Scientist: The target is the C-terminal domain-containing protein annotated as the bacterial T6SS immunity protein Tdi1: MPLTWNDLTVSFTHIDRNKLVEDWKWLVGQSLPILVTSIGDAFLQNESGEIYWLIAGSAEFEKVAESYEEFKIKLQDNELLNEWFLVPLVLQLKEQGSVLERGKLYGFKRLPVLGGKYEPENFELTDIEIHFALSGQMNFLIKDLPDGTQVNFRVSE

The starting design is a 64-residue minibinder: MLTLRAKNAKERRKKLAELQAAGMPNATESDLPDEEEKYNDEEVDIELSPENYAILKEKAKKAQ

Backbone model:
């Protein structure tokens, strides 16, 4: 069964754009989301109109287009589409019966920075706001720790 | 207890994209060479809100 844009993107019209990425402000600054992928990445536009790709699993934020018009042209490039939306992974998840619900995306069971892999078994349907909040907060807390550090998570008392 | 792999995560996604472009479009991270986990002597406790801790625990129960 072929994939459609509804399989590759998640609507966030019900969420204030600043609130959706508030836990990512330490990395993305004033940029605002214009597209959320079904695997939990986002594309954001800054005040100059440039488009940046937020890779939520690894806390990367890189420019991918100088304008929204250039971004739309790049979305027609099948190689970029596969890379940005992880099309093979989405197809695998859909074929396994994991069907997107409104307000949900394929979120990590274990974040890549904590050893999770980009494979179907590491994904589950996750609320979009929870996904960006948790991934943003976790990546912030560990951003200055060296690889190989062993981390324990505890609840505040 | 989890081991931080921040630089490893970025490298692995990049290598996966390269493998897919080189003719294995259905590759997954399981198709990448195994890497030995690195450990250092540092151990850090990270405190989370009760809400985030509960979410992390639920996701950890589902992780493989």
């Amino acid at each position: 069964m072929p994939l459609t844009w509804n399989d590759l993107t998640v609507s966030f019209t019900h969420i204030d754009r600043n609130k959706l990425v508030e836990d990512w402000k330490w990395l993305v600054g004033q940029s605002l989301p214009i597209l959320v992928t079904s695997i939990g990445d986002a594309f954001l536009q800054n005040e100059s109109g440039e488009i940046y790709w937020l890779i939520a699993g690894s806390a990367e934020f890189e420019k991918v287009a100088e304008s929204y018009e250039e971004f739309k042209i790049k979305l027609q490039d099948n190689e970029l589409l596969n890379e940005w939306f992880l099309v093979p992974l989405v197809l695998q998840l859909k074929e396994q019966g994991s069907v997107l619900e409104r307000g949900k995306l394929y979120g990590f069971k274990r974040l890549p920075v904590l050893g999770g892999k980009y494979e179907p078994e590491n994904f589950e349907l996750t609320d979009i706001e929870i996904h960006f909040a948790l991934s943003g907060q976790m990546n912030f807390l560990i951003k200055d720790l060296p690889d190989g550090t062993q981390v324990n998570f505890r609840v505040s008392e | 207890m989890l081991t931080l792999r921040a630089k490893n995560a970025k490298e692995r996604r990049k290598k996966l994209a390269e493998l897919q472009a080189a003719g294995m479009p259905n590759a997954t991270e399981s198709d990448l060479p195994d890497e030995e986990e690195k450990y250092n002597d540092e151990e850090v406790d990270i405190e989370l809100s009760p809400e985030n801790y509960a979410i992390l625990k639920e996701k950890a129960k589902k992780a493989q």

Where does it sit?

Colleague: The structures and binding outcomes here all come from computer prediction, with nothing measured. The binder's two strands flank the target's G148 to R154 stretch, pairing backbone to backbone. Its first helix reaches the target's D41, L86 and Y118, and its second lies along L134, M138 and K109.

Scientist: Is A6L predicted to improve on the starting design?

Colleague: Yes, an improvement, and it becomes the incumbent. In the binder's first strand, A6 touches the target's V113 and D147. L6 instead fills a hydrophobic pocket of target residues I142, L145, T149 and V151, previously occupied by binder L4. The strand slides by two residues, so binder L2 now pairs with the target's F153 rather than V151. Leucine probably anchors this new register.

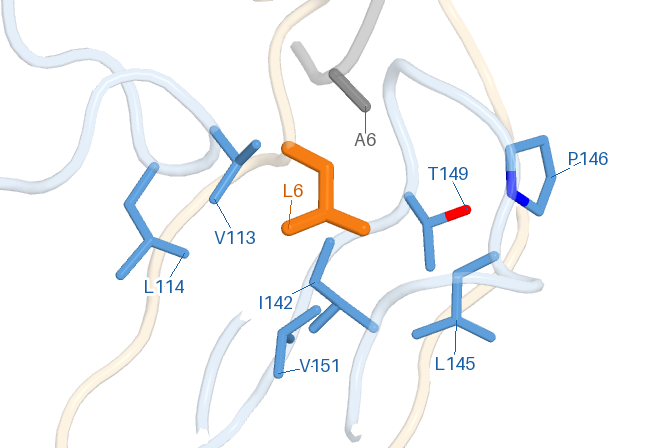
A6L with the old binder laid onto the new pose, old side chain gray, new one orange, and target residues including I142, L145 and V151 blue. Throughout, dashed lines are the polar contacts of just the one model drawn; a bond that most other predictions lack is treated as absent in the text.

Scientist: Is predicted binding preserved, improved or reduced following L6N/V44L/N52Q?

Colleague: Greatly reduced. Polar N6 leaves the pocket, only grazing the target's D147, and the strand slips back. L44 in the second strand and Q52 in the second helix keep their predecessors' contacts. That makes L6N the likeliest cause, though it isn't tested alone.

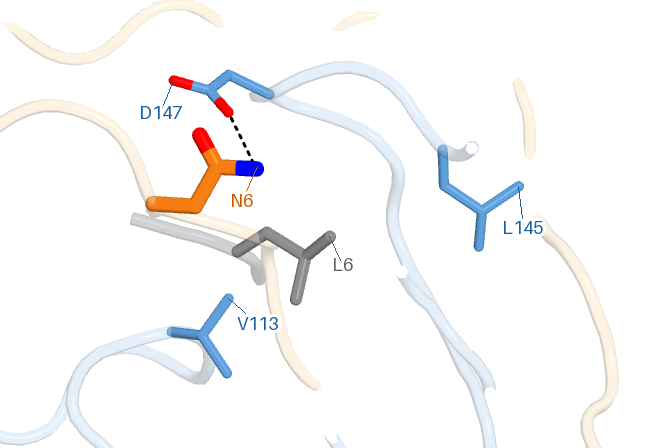
L6N near target V113, L145 and D147, with the old binder laid onto the new pose.

Scientist: What's your best estimate: does A60Y strengthen, weaken or preserve binding?

Colleague: Preserves it, by this estimate. A60, in the second helix, only brushes the target's K109. Tyrosine rests against the target's R110, but with no net benefit, so alanine stays.

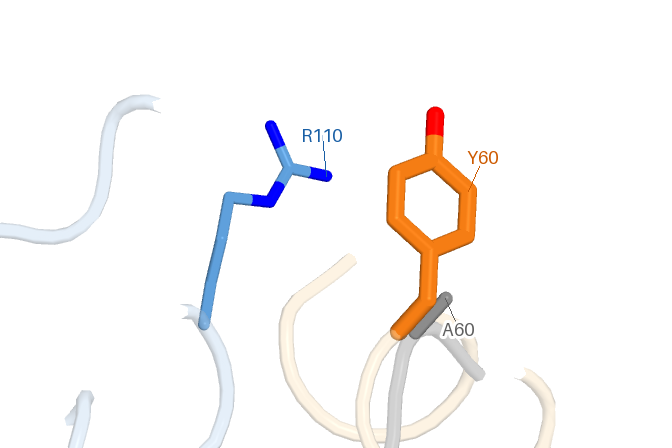
A60Y beside target R110.

Scientist: Is K7E expected to bind better than the incumbent?

Colleague: No, it's on par, and isn't kept. Both versions of this loop residue form a backbone hydrogen bond with the target's V113 and lie against G115. That bond needs no particular side chain, which may be why reversing the charge is tolerated.

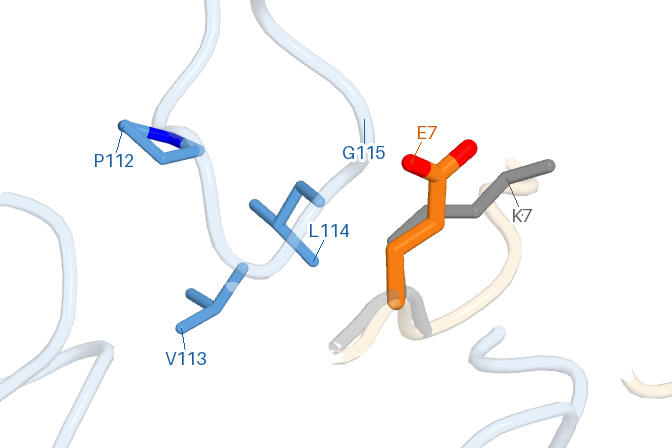
K7E alongside target P112 to G115.

Scientist: What happens to predicted binding with R13N?

Colleague: It falls sharply. From the first helix, R13 forms a salt bridge with the target's D41 and packs against W53, I55, L86 and Y118. Arginine offers both a long nonpolar stem and a charged tip. Short, neutral asparagine contacts the target's E83 instead, apparently a poor substitute. The first strand also slips back.

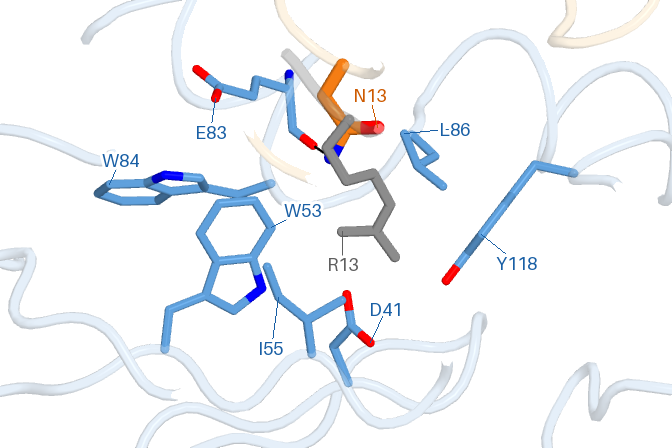
R13N among target D41, W53, I55, E83, L86 and Y118.

Scientist: Would you estimate that E29D strengthens, weakens or preserves binding?

Colleague: Weakens, by this estimate. In this binder loop, aspartate retains glutamate's packing on the target's K117 and Y118 and its hydrogen bonds to the Y118 backbone. The first strand reverts to its old register, but the local contacts don't explain the loss.

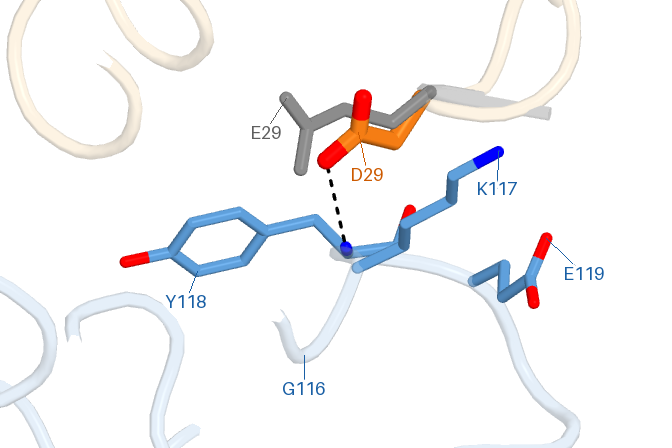
E29D next to target K117, Y118 and E119.

Scientist: Does A60S beat the incumbent in the predictions?

Colleague: No, it's a large step backward. Serine makes no lasting target contact, but alanine had hardly any to lose, so contacts here offer little explanation. The first strand slips back again. Serine favors helices less than alanine or tyrosine does, so it might unsettle the second helix.

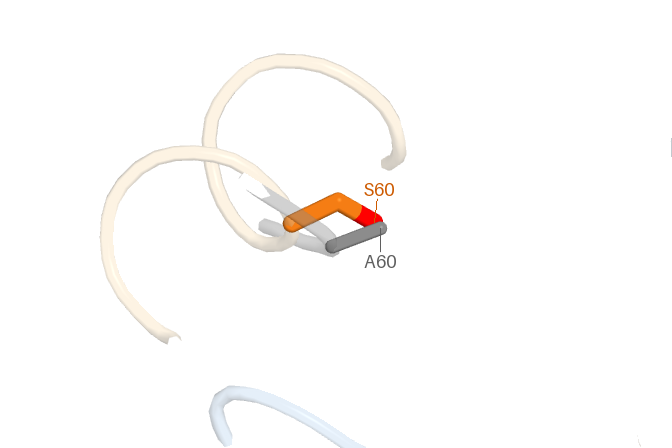
A60S, with no target residue close enough to be drawn.

Scientist: Is modelled binding preserved, improved or reduced by Q64N?

Colleague: Preserved. The binder's terminal glutamine has no stable contact, and asparagine just skims the target's R110. This end seems peripheral, and the incumbent stands.

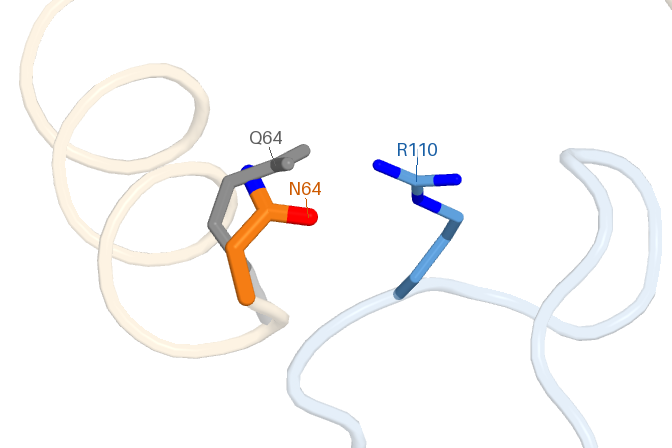
Q64N near target R110.

Scientist: What's your estimate for R5N/E11R/N52Y?

Colleague: It weakens predicted binding greatly. In the first strand, R5 hydrogen-bonds to the target's Q150 and the G148 backbone, whereas N5 pairs with V113 as the strand slides back. In the first helix, E11R removes a like-charge encounter with the target's E60 but gains no steady contact. Y52 trades a hydrogen bond to the target's Q137 for packing on A133 and Q137. The blame can't be assigned to one edit.

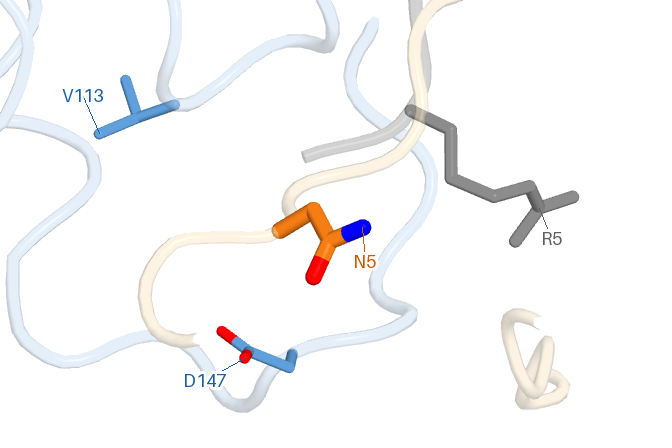
R5N near target V113 and D147, with the old binder laid onto the new pose.

Scientist: Is K62Q a predicted improvement on the incumbent?

Colleague: No, it's a step backward. K62, late in the second helix, packs on the target's K109 and forms a salt bridge with E124. Neutral glutamine scarcely reaches either, suggesting that the charge pair matters.

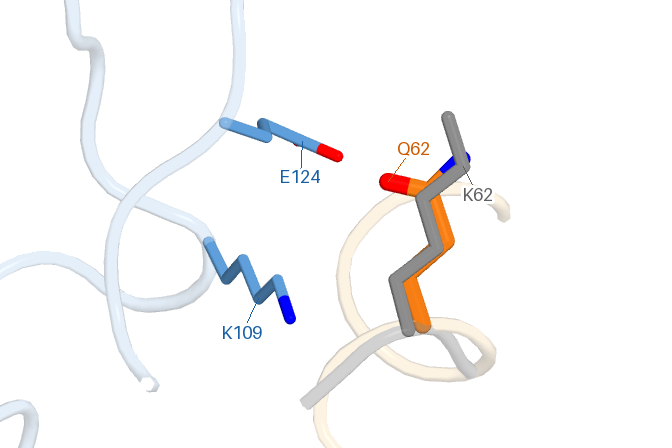
K62Q facing target K109 and E124.

Scientist: Following K59N, is computed binding preserved, improved or reduced?

Colleague: Reduced, by a lot. One helical turn earlier, K59 also forms a salt bridge with the target's E124, hydrogen-bonds to T126 and the F108 backbone, and packs on K109 and L134. Asparagine retains only the K109 contact, and the first strand slips back. Lysine's reach and charge both seem useful.

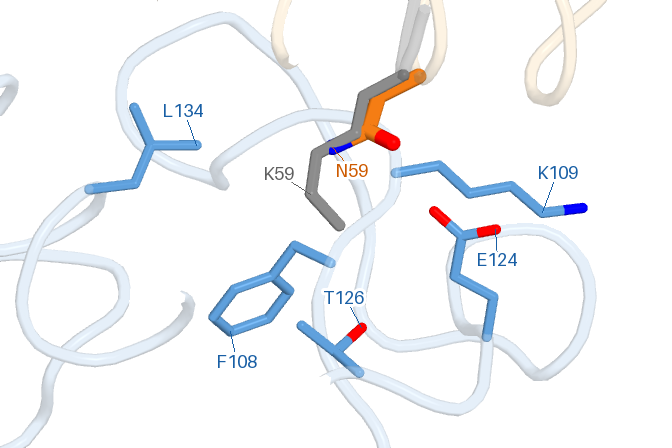
K59N among target F108, K109, E124, T126 and L134.

Scientist: By your estimate, does L2Q/I46V/K59Q strengthen, weaken or preserve binding?

Colleague: Weakens it greatly, by this estimate. Q2 keeps the backbone pairing with the target's F153. V46, in the second strand, still packs on the target's L141, V151 and F153. Q59 holds on to the target's F108 and K109 but loses E124, T126 and L134. Given K59N, I suspect the missing lysine, although the other edits may contribute.

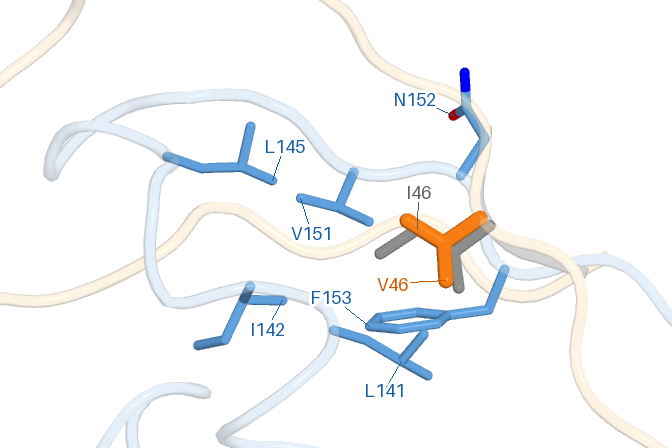
I46V against target L141, V151 and F153.

Scientist: Is A63R predicted to outdo the incumbent?

Colleague: No, it's on par, so it isn't adopted. At the end of the second helix, alanine lightly touches the target's K109. Arginine packs on the target's K109 and R110 and hydrogen-bonds to N122, but brings its positive charge close to R110. Repulsion may cancel the gains.

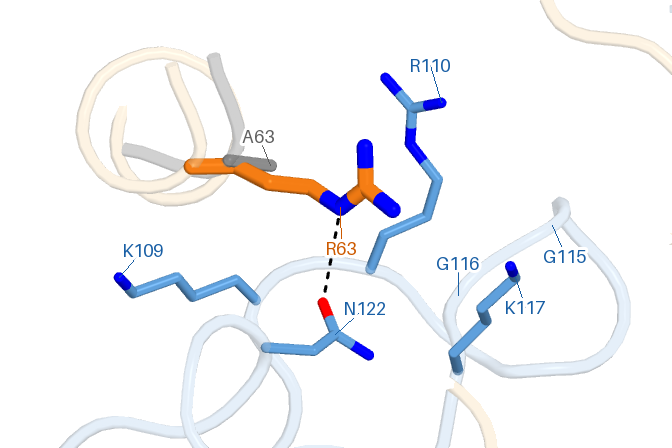
A63R near target K109, R110 and N122.

Scientist: Does L4F leave predicted binding preserved, improved or reduced?

Colleague: Improved, and this variant becomes the incumbent. Since the register shift, binder L4 has rested on the target's L114 while pairing with V151. Phenylalanine keeps both and also packs against the target's R110 and F153. The broader ring probably fills this space better.

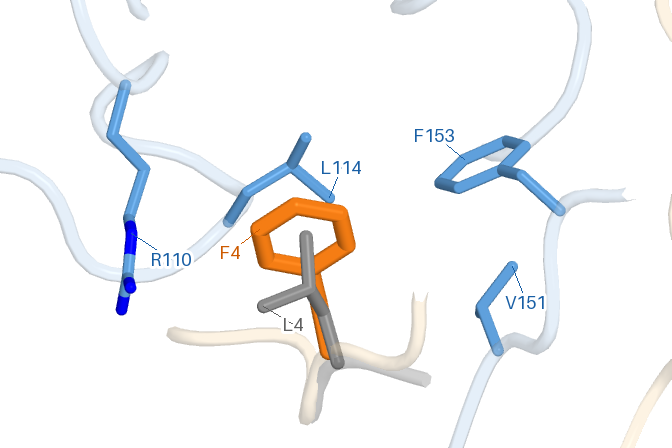
L4F among target R110, L114, V151 and F153.

Scientist: And your best estimate for K7R/Q20W/N52L?

Colleague: It strengthens binding, by this estimate, and all three edits join the incumbent. R7 keeps lysine's contacts and adds hydrogen bonds to the target's backbone at P112 and G116. In the first helix, Q20 only grazes the target's N82 and P88, whereas W20 packs on L86 and P88. N52 already touches the target's L134 and hydrogen-bonds to Q137; leucine gives up that bond but packs on L134, Q137 and M138. Covering more nonpolar surface plausibly helps, but no edit can be credited separately.

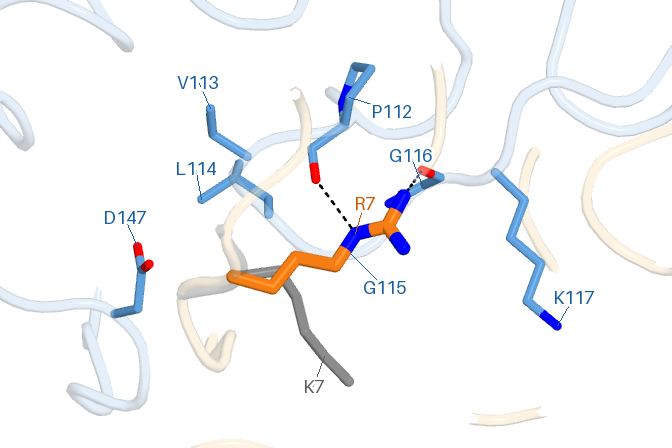
K7R beside target P112, V113, G115 and G116.

Scientist: Is L2Y/R13F/L52S expected to improve on that?

Colleague: No, it's a step backward. Y2 retains the backbone pairing with the target's F153. F13 packs on the target's W53, L86 and Y118, but loses I55, the D41 salt bridge and the hydrogen bond to E83. S52 hydrogen-bonds to the target's Q137 while giving up leucine's packing. Either loss could be responsible.

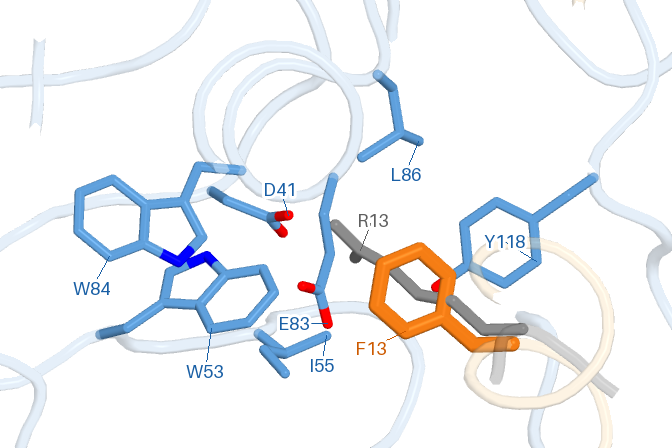
R13F among target D41, W53, L86 and Y118.

Scientist: Is predicted binding preserved, improved or reduced with E29M?

Colleague: Reduced. Methionine still lies against the target's K117 and Y118, but the hydrogen bonds to the Y118 backbone disappear. Since aspartate keeps those bonds and also fares worse, I infer that the site prefers glutamate's combination of length and carboxylate.

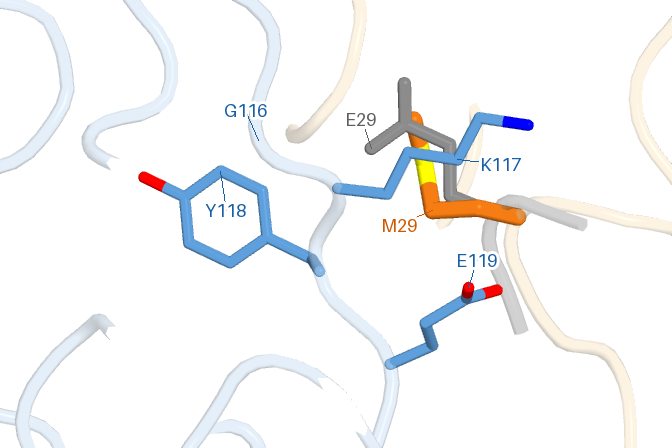
E29M next to target K117 and Y118.

Scientist: Which design comes out best overall?

Colleague: The one carrying L4F/A6L/K7R/Q20W/N52L. It is predicted to bind far better than the start, with a confidently modelled interface.

Its sequence is: MLTFRLRNAKERRKKLAELWAAGMPNATESDLPDEEEKYNDEEVDIELSPELYAILKEKAKKAQ

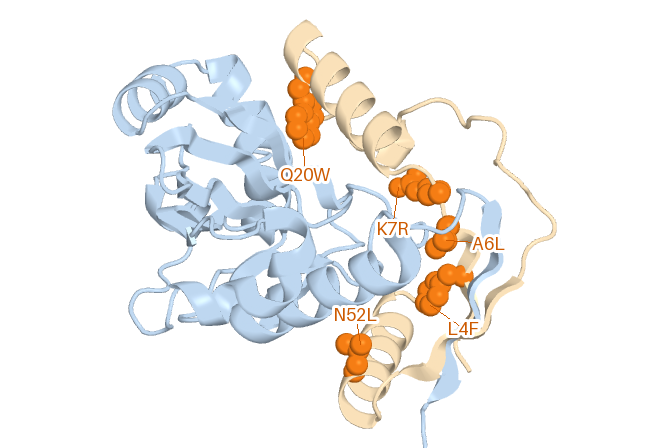
The final complex, with the target pale blue, the binder pale orange and the side chains that differ from the start as orange spheres.

Scientist: So what does this target want from a binder?

Colleague: The predictions favor backbone pairing on both sides of the target's G148 to R154 stretch, supported by hydrophobic side chains. That means leucine at binder position 6 for the I142, L145 and V151 pocket, and phenylalanine at 4 against R110, L114 and F153. Binder I46, L48, Y53 and L56 also surround the target's F153, though their individual importance is untested.

Around that core, they favor long charged side chains: binder R13 for the target's D41, K59 and K62 for E124, and E29 for the Y118 backbone. Binder R7, W20 and L52 are favored as a group.

They argue against shortening or neutralizing those charged anchors at 13, 29, 59 and 62, against serine at 60 and probably against a polar residue at 6. Extra contacts at binder positions 60, 63 and 64 bring no predicted gain.